# Swapping residues on a nanobody that binds a merR-type domain

The surface our binder covered was a charged, helical face of an HTH merR-type domain-containing protein from the Terrabacteria group. Nothing here was measured on a real sample: the structures and the effects of every swap were computed, so whether any design truly binds remains unknown.

Target sequence: MIIGEFSRLTGISAYTLRYYEKKGLLHVERDGAGRRDYREADVEWVKFIKRLKDTGMLLRDIRHYSDLRYQGDKTMEERMELLVRHRRTVVEEQRKWAEYLENLDDKIEIYRERIDGGRG

The binder was a nanobody, and we counted residues straight along each chain.

Starting nanobody, our first reference: QVQLQESGGGLVQPGGSLRLSCTASESKFYIVEMGWYRQISGKERELVARIYSASGEEDYSDSVKGRFTITRDNTKNTVYLQMNSLKRGDTAVYYCNAFGFLGTRLLDIWGQGTQVTVSS

Here is the predicted structure of the unmutated complex.
């Protein structure tokens, strides 16, 4: 399918899709007219690339994951290993944000107590 | 039930060497990474070295680079830490760690620790 249709289907802008290709994350075939020809299998792959990016995986690491993926099933364990390493990063970010939220709630509670106690 | 069996600690003179080993007991435990952490008295537990099972990538703390080497026996759930040019500052309890899957559960398993003492 052509880039406009693929962009609509995935919810990913044409600019981002070209960027993914430029960075080697997504391999895109060309048709007889030299136009990009996206495959249906690429839909789930591109959505996964976006999830990795949204969860904070560095471009270099996403590229490494992609290179392994295009080598086929023989790299399955290495790909899982990269995702487990990324999971550790995500879990640490969750812990940090939980701490930040707790600190914010403490500050809000200080103001709520002052406002309630100031009515008098 | 996954248990780690550590060995190889002890007393050694400065400049000496020790070799630690650690074996995971459960055959169904799929190890993603194994390694060694240490706790110097009065300090937090810190990474010493780890090795990733699929890629073979090795991580070392800066304080041990060039002196310590981690290796894995490909046929067993065993890692070794060769500690050369030991310094008094390497005195610590060394803990084996394995991070992996038992079925769908991702587990972070720790050994009981082995004392390494560098003293004359």

The target's face carried acids (E77, E78, E81, E92, E99), bases (R85, R87, R88, R95, K96) and two greasy residues, M80 and V84. In the starting model, binder Y30 hydrogen-bonded to E77 and leaned on M80, V32 sat against V84, and F99 and F101 covered the greasy patch. Binder E33 paired with R88 and E57 with R85, while R50 sat near R88, a like charge. The second loop, around residues 52 to 55, ran along E81.

## Y52G/S53F

The first mutant changed two neighbors in the second loop. Y52 had rested on target E81 and R85; S53 had offered E81 a hydrogen bond from its backbone.

Basically, Y52G/S53F pushed predicted binding upward, and the mutant became the reference. G52 kept only a faint touch on E81 and R85, and F53 kept the backbone bond. Elsewhere, binder E33 gained a salt bridge with R85, an opposite-charge pairing that may have helped. The two swaps came together, so neither earned the credit alone.

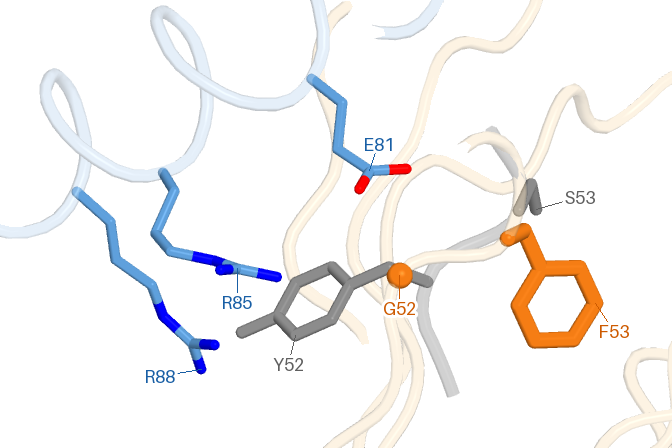
Y52G and S53F beside target E81, R85 and R88, with the old side chains gray, the new ones orange and the target's residues blue. Dashes in these pictures mark polar contacts in a single prediction; only those that persist from model to model count as bonds in the text.

## S55N/D108L

Next, S55N fell in the second loop and D108L in the third. S55 had hydrogen-bonded to target E81 through both backbone and side chain, and D108 had formed a salt bridge with R88.

Should S55N/D108L be made, the prediction was that recognition of the target would deteriorate badly. The reference stayed. The model never settled on a trustworthy placement, so there were no new contacts to read. One plausible factor was that leucine has no charge to offer an arginine.

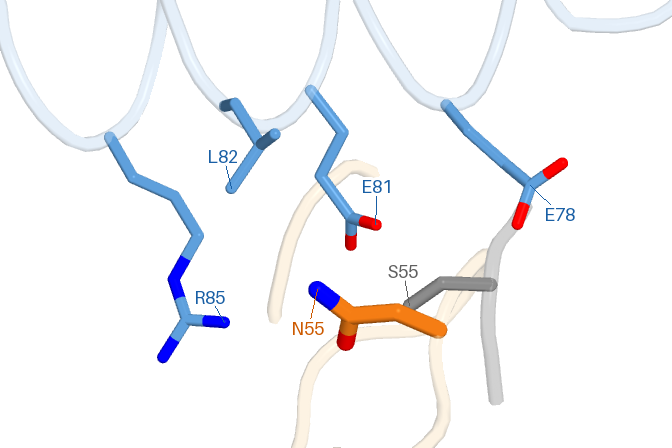
S55N beside target E78, E81, L82 and R85.

## K28S/G52F

Here K28, in the first loop, had no steady partner on the target, and G52 only grazed E81 and R85.

Of the two, the reference and the K28S/G52F mutant, the better predicted binder was neither; they came out about level, and the reference stayed. S28 still touched nothing steadily, while F52 laid its ring against E81 and R85. Against that, binder E33 lost its salt bridge with R85 and N97 lost a hydrogen bond to R88. Probably the new packing and the lost polar contacts roughly canceled.

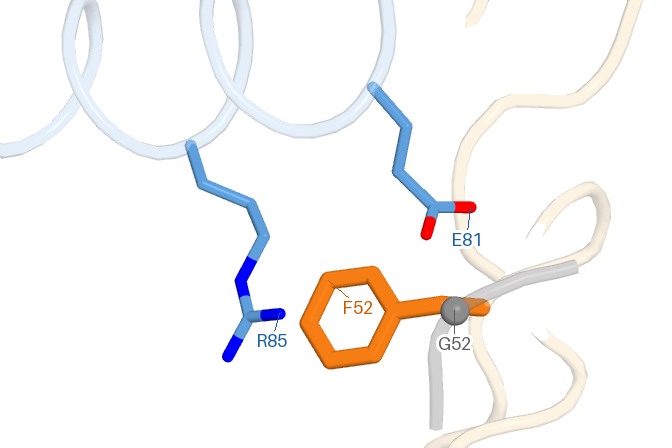
G52F beside target E81 and R85.

## Y30W/D108E

This mutant paired a first-loop swap with a third-loop one. Y30 had hydrogen-bonded to target E77 and rested on M80; D108 had held R88 by a salt bridge.

According to the structural model, Y30W/D108E decreased binding to the target, so the reference stayed. W30 covered both E77 and M80 but no longer hydrogen-bonded to E77. E108 kept the salt bridge, and binder F101 lost its contact with V84. The missing hydrogen bond may have cost more than the larger ring returned, though the two swaps were not separated.

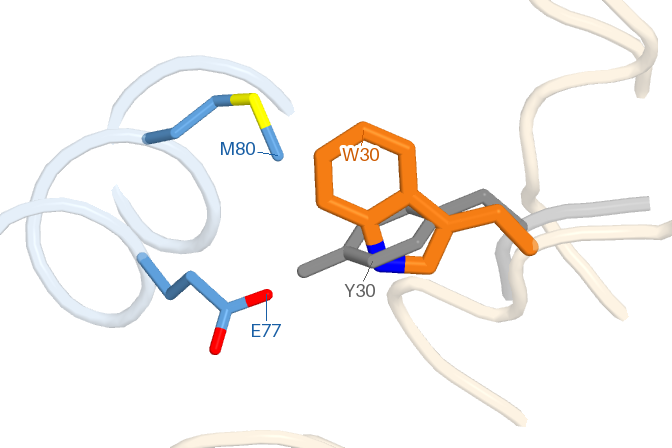
Y30W beside target E77 and M80.

## I31V/A54V/S55T

Three modest swaps followed. I31 had no steady contact. A54 had touched target E77 and E78 and given E81 a backbone hydrogen bond, and S55 had bonded to E81 through backbone and side chain.

Model output for I31V/A54V/S55T: predicted binding to the target about unaltered. The reference stayed. V54 and T55 kept their hydrogen bonds; V54 also reached E81, and T55 now pressed on E78 and E81. Meanwhile binder F99, F101 and L106 each gave up a contact in the third loop. Those losses may have offset the added methyl groups.

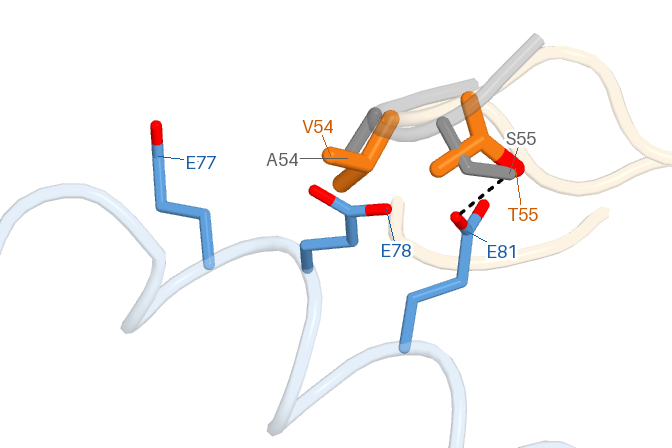
A54V and S55T beside target E77, E78 and E81.

## Y30V/V32F/F53L

Now three greasy replacements arrived at once. Y30 had its hydrogen bond to target E77 and its contact with M80, V32 had covered E81 and V84, and F53 had bonded to E81 through its backbone.

For Y30V/V32F/F53L, the predicted outcome was a large loss of affinity, and the reference stayed. No reliable placement emerged, so the contacts could not say which swap did the damage. Valine cannot make the side-chain hydrogen bond that Y30 made, which may be part of the story.

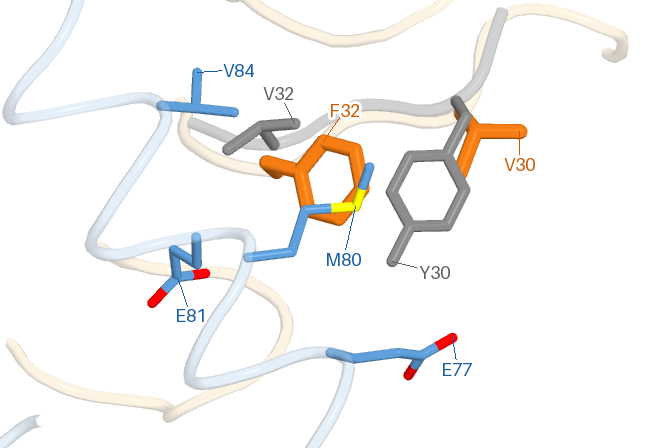
V32F and Y30V beside target E77, M80, E81 and V84.

## R50Y/A54V/S55T

V54 and T55 returned, this time with R50Y. R50 had sat uncomfortably near target R85, positive beside positive; A54 and S55 had the contacts described earlier.

Basically, R50Y/A54V/S55T pushed predicted binding upward, and this mutant became the new reference. Y50 settled against R88, V54 and T55 again added contact around E78 and E81, and the whole binder shifted somewhat. Binder R45 gained a salt bridge with E92, while E33 lost its own with R85. Removing a like charge probably helped. The earlier level result for A54V/S55T pointed toward R50Y, but I31V had been present then, so the comparison was not clean.

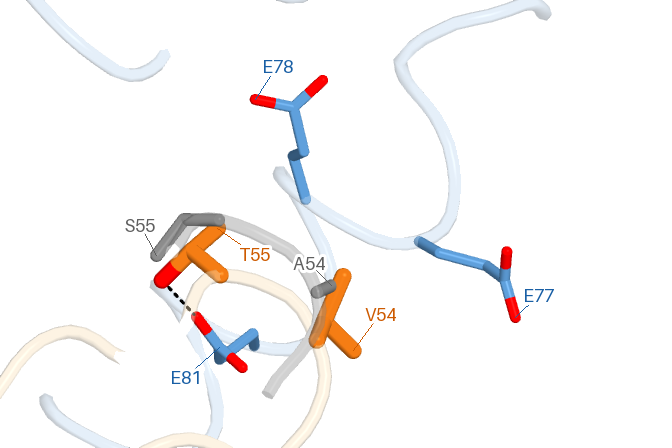
A54V and S55T beside target E77, E78 and E81.

## Y30G/T55I/D59Y

In the new reference, Y30 still bonded to target E77 and touched M80. T55 hydrogen-bonded to E81 through backbone and side chain, and D59 made salt bridges with both R85 and R88.

Should Y30G/T55I/D59Y be made, recognition was predicted to deteriorate by a wide margin. The reference stayed. G30 and Y59 lost steady contact altogether. I55 reached L82 but kept only its backbone bond to E81. New hydrogen bonds to R88 from binder Y37 and N97 did not make up the difference. The likely reason was the loss of polar and charged partners, shared among three swaps.

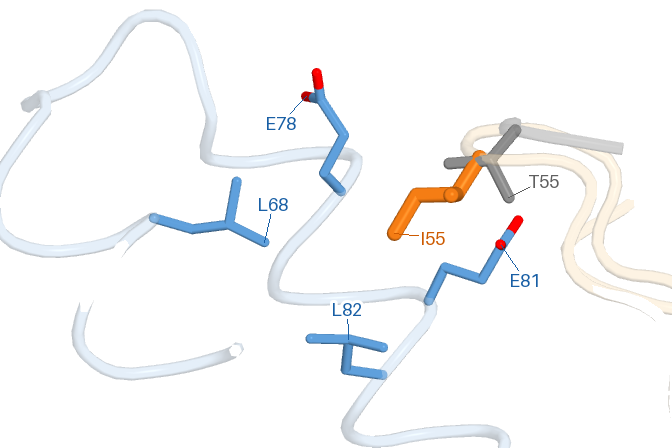
T55I beside target L68, E78, E81 and L82.

## Y30W/T55A/F99H

Tryptophan came back at position 30, with T55A and F99H. Y30 and T55 had their usual bonds to target E77 and E81, and F99 had covered V84 and R87.

Of the two, the reference and the Y30W/T55A/F99H mutant, the better predicted binder was the reference, which therefore stayed. W30 touched E77 and M80 without the hydrogen bond, A55 kept only its backbone bond, and H99 held V84 but let go of R87. Binder D108 also lost its salt bridge with R87. Fewer polar contacts probably explained the drop, with no single swap to blame.

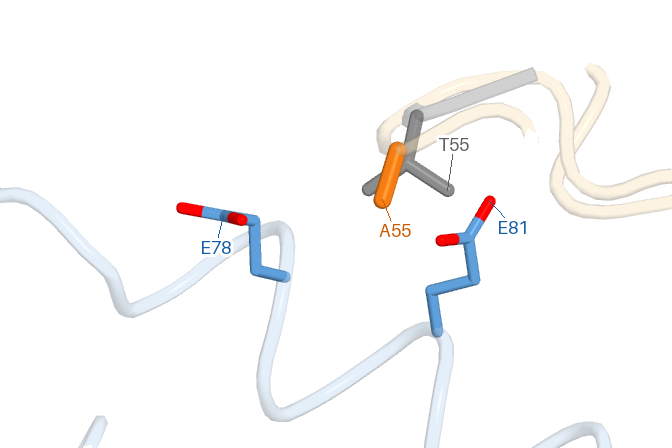
T55A beside target E78 and E81.

## Y50R/G52W

This one put arginine back at position 50 and a large ring at 52. Y50 had lain against target R88, and G52 had only brushed E81.

According to the structural model, Y50R/G52W decreased binding to the target, and the reference stayed. W52 covered E81, V84 and R85, a real gain in contact. But R50 again sat near R88, and binder R45 lost its salt bridge with E92. The returning like charge was a likely cost, although W52 could have contributed.

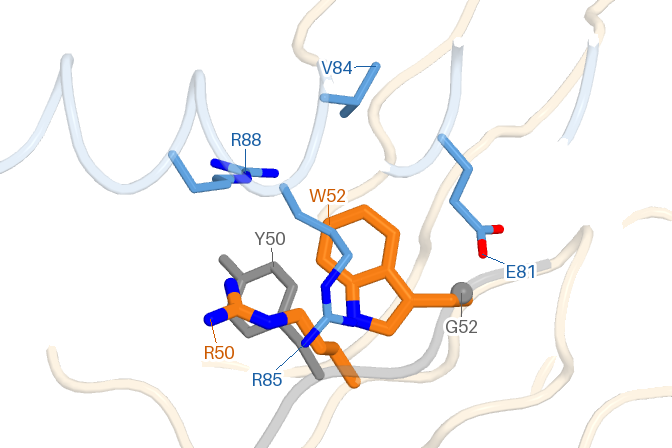
G52W and Y50R beside target E81, V84, R85 and R88.

## Y30F/V32L/F101P

Y30F removed just a hydroxyl from the residue that bonded to target E77. V32 had touched M80, E81 and V84, and F101 had rested on M80.

Model output for Y30F/V32L/F101P: predicted binding to the target severely impaired. The reference stayed. F30 and P101 had no steady contact, and L32 kept M80 and V84 but lost E81. Losing the hydroxyl fit the missing bond to E77, but the proline and leucine may have done as much harm.

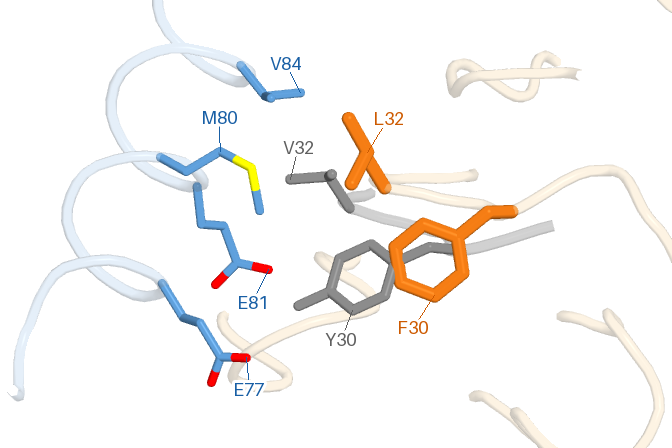
V32L and Y30F beside target E77, M80, E81 and V84.

## Y30D/D59F/F99Y

Here Y30 had its bond to target E77, D59 its salt bridges with R85 and R88, and F99 its cover over V84 and R87.

For Y30D/D59F/F99Y, the predicted outcome was a large loss of affinity, so the reference stayed. D30 made no steady contact, and F59 still touched R85 but without charge pairing. Y99 kept both of its neighbors. Charge was the likely culprit: an acid had been placed opposite acidic E77, and another removed from beside two arginines.

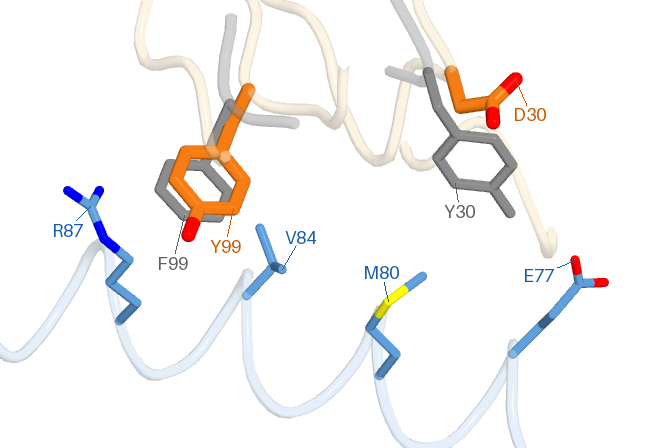
F99Y and Y30D beside target E77, M80, V84 and R87.

## G52R/E58D/F99G

G52 had grazed target E81, E58 had grazed R85, and F99 had covered V84 and R87.

Basically, G52R/E58D/F99G pushed predicted binding sharply downward. The reference stayed. Again no dependable placement appeared, so no new contacts could be compared. Glycine at 99 left no side chain to cover V84, a plausible contributor, but R52 and D58 came with it.

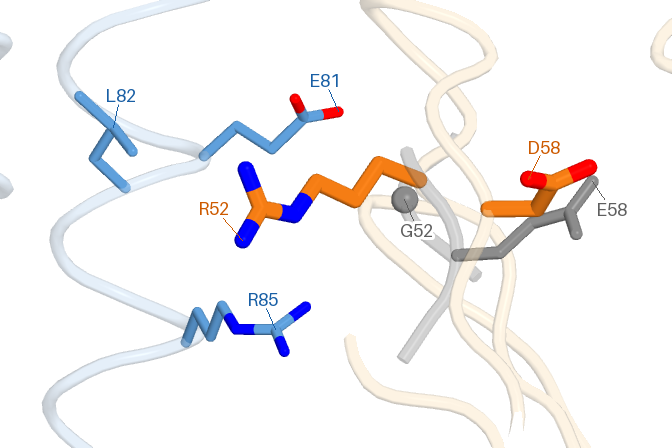
G52R and E58D beside target E81, L82 and R85.

## K28S/E57F/F101I

K28 still had no steady partner. E57 had paired with target R85 through a salt bridge, and F101 had rested on M80.

Should K28S/E57F/F101I be made, recognition of the target was predicted to improve, and this mutant became the reference. F57 gave up the salt bridge and lay against E81 and R85, I101 stayed on M80, and S28 touched nothing steadily. Binder D59 still paired with R85, so losing one acid there may have been affordable while the ring added contact. F101I could have shared the credit.

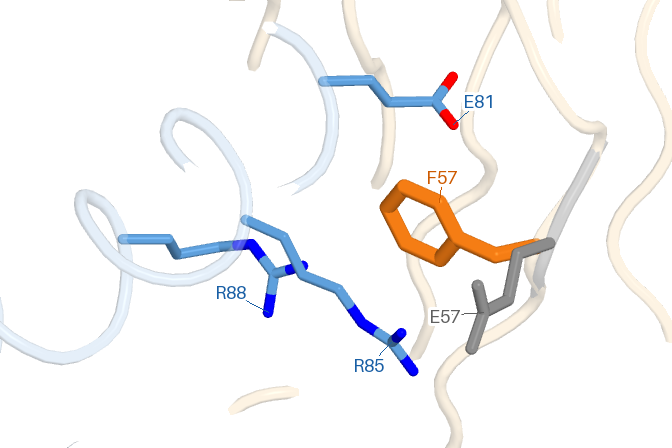
E57F beside target E81, R85 and R88.

## V32L/V54I/D108H

V32 had covered target E81 and V84, V54 had touched E77, E78 and E81, and D108 had held R87 by a salt bridge.

Of the two, the reference and the V32L/V54I/D108H mutant, the better predicted binder was the reference, by a large margin, and it stayed. L32 moved from E81 to M80, I54 lost E78, and H108 kept only a hydrogen bond to R87. Losing the acid's full charge was a likely factor, though the swaps could not be told apart.

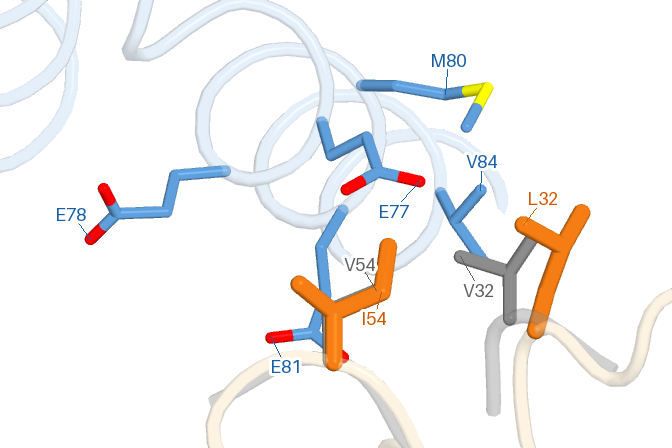
V54I and V32L beside target E77, E78, M80, E81 and V84.

## V54Y/G56S

V54 had the same contacts as before, and G56 had barely met target E81.

According to the structural model, V54Y/G56S greatly decreased binding to the target. The reference stayed. Y54 kept every listed contact, backbone bond included, while S56 lost its faint one and binder F57 came away from E81. These changes looked too small to explain so large a drop; tyrosine's extra bulk was only a possible cause.

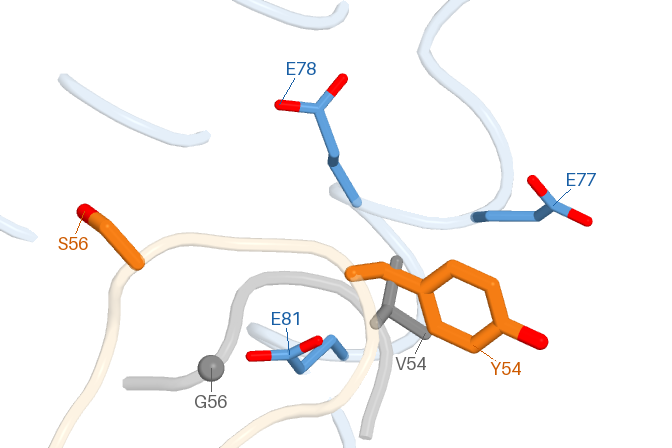
V54Y and G56S beside target E77, E78 and E81.

## V32M/D108Y

V32 had covered target E81 and V84, and D108 had its salt bridge with R87.

Model output for V32M/D108Y: predicted binding to the target severely impaired, leaving the reference in place. M32 actually added M80 to its contacts. Y108, however, only skimmed R87, and binder D59 lost its salt bridge with R85. Two lost charge pairings were the likeliest reason, though M32 could not be cleared.

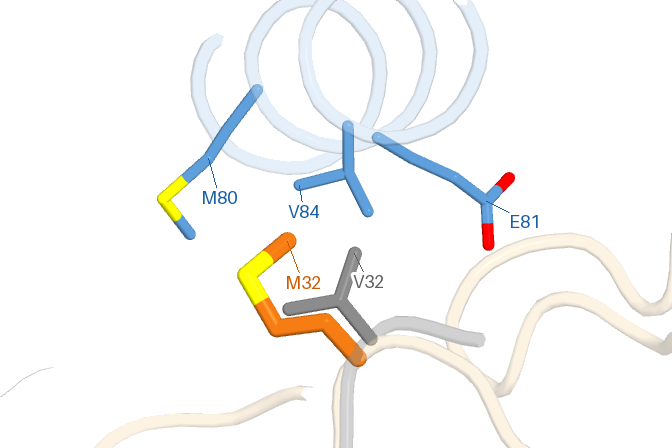
V32M beside target M80, E81 and V84.

## The design left standing

That was the last mutant, and the best design overall was the reference set by K28S/E57F/F101I. It was predicted to bind far better than the starting nanobody, with moderate confidence in its modelled interface.

Final sequence: QVQLQESGGGLVQPGGSLRLSCTASESSFYIVEMGWYRQISGKERELVAYIGFVTGFEDYSDSVKGRFTITRDNTKNTVYLQMNSLKRGDTAVYYCNAFGILGTRLLDIWGQGTQVTVSS

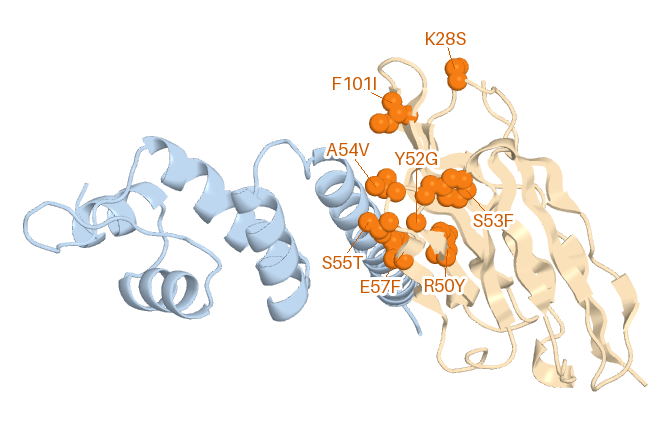
The whole final complex, with the target pale blue, the binder pale orange and the side chains that differ from the start shown as orange spheres.

## What this target wants from a binder

The predictions favored a tyrosine at binder position 30, able to hydrogen-bond to target E77 and rest on M80. Tryptophan, phenylalanine, valine, glycine and aspartate all appeared in losing mutants, though always in company. At position 32, compact valine beside V84 was favored; leucine, methionine and phenylalanine fared badly, again never alone.

Along E81, the favored stretch was G52, F53, V54 and T55, with backbone hydrogen bonds from 53 to 55 and a side-chain one from T55. Phenylalanine at 52 looked tolerable, but tryptophan and arginine came with losses. So did isoleucine and tyrosine at 54, and asparagine, alanine and isoleucine at 55.

Near the arginines, the predictions favored aromatic rings at 50 and 57 and acids at 59 and 108. Arginine at 50 was best avoided, since it sat close to like charges. Replacing either acid with an uncharged residue accompanied large losses, and even glutamate at 108 came with a loss, alongside Y30W.

Over the greasy patch, F99 beside V84 and I101 on M80 were the favored pair, with glycine at 99 and proline at 101 poor prospects. Most swaps traveled in groups, so these preferences are best tested one position at a time.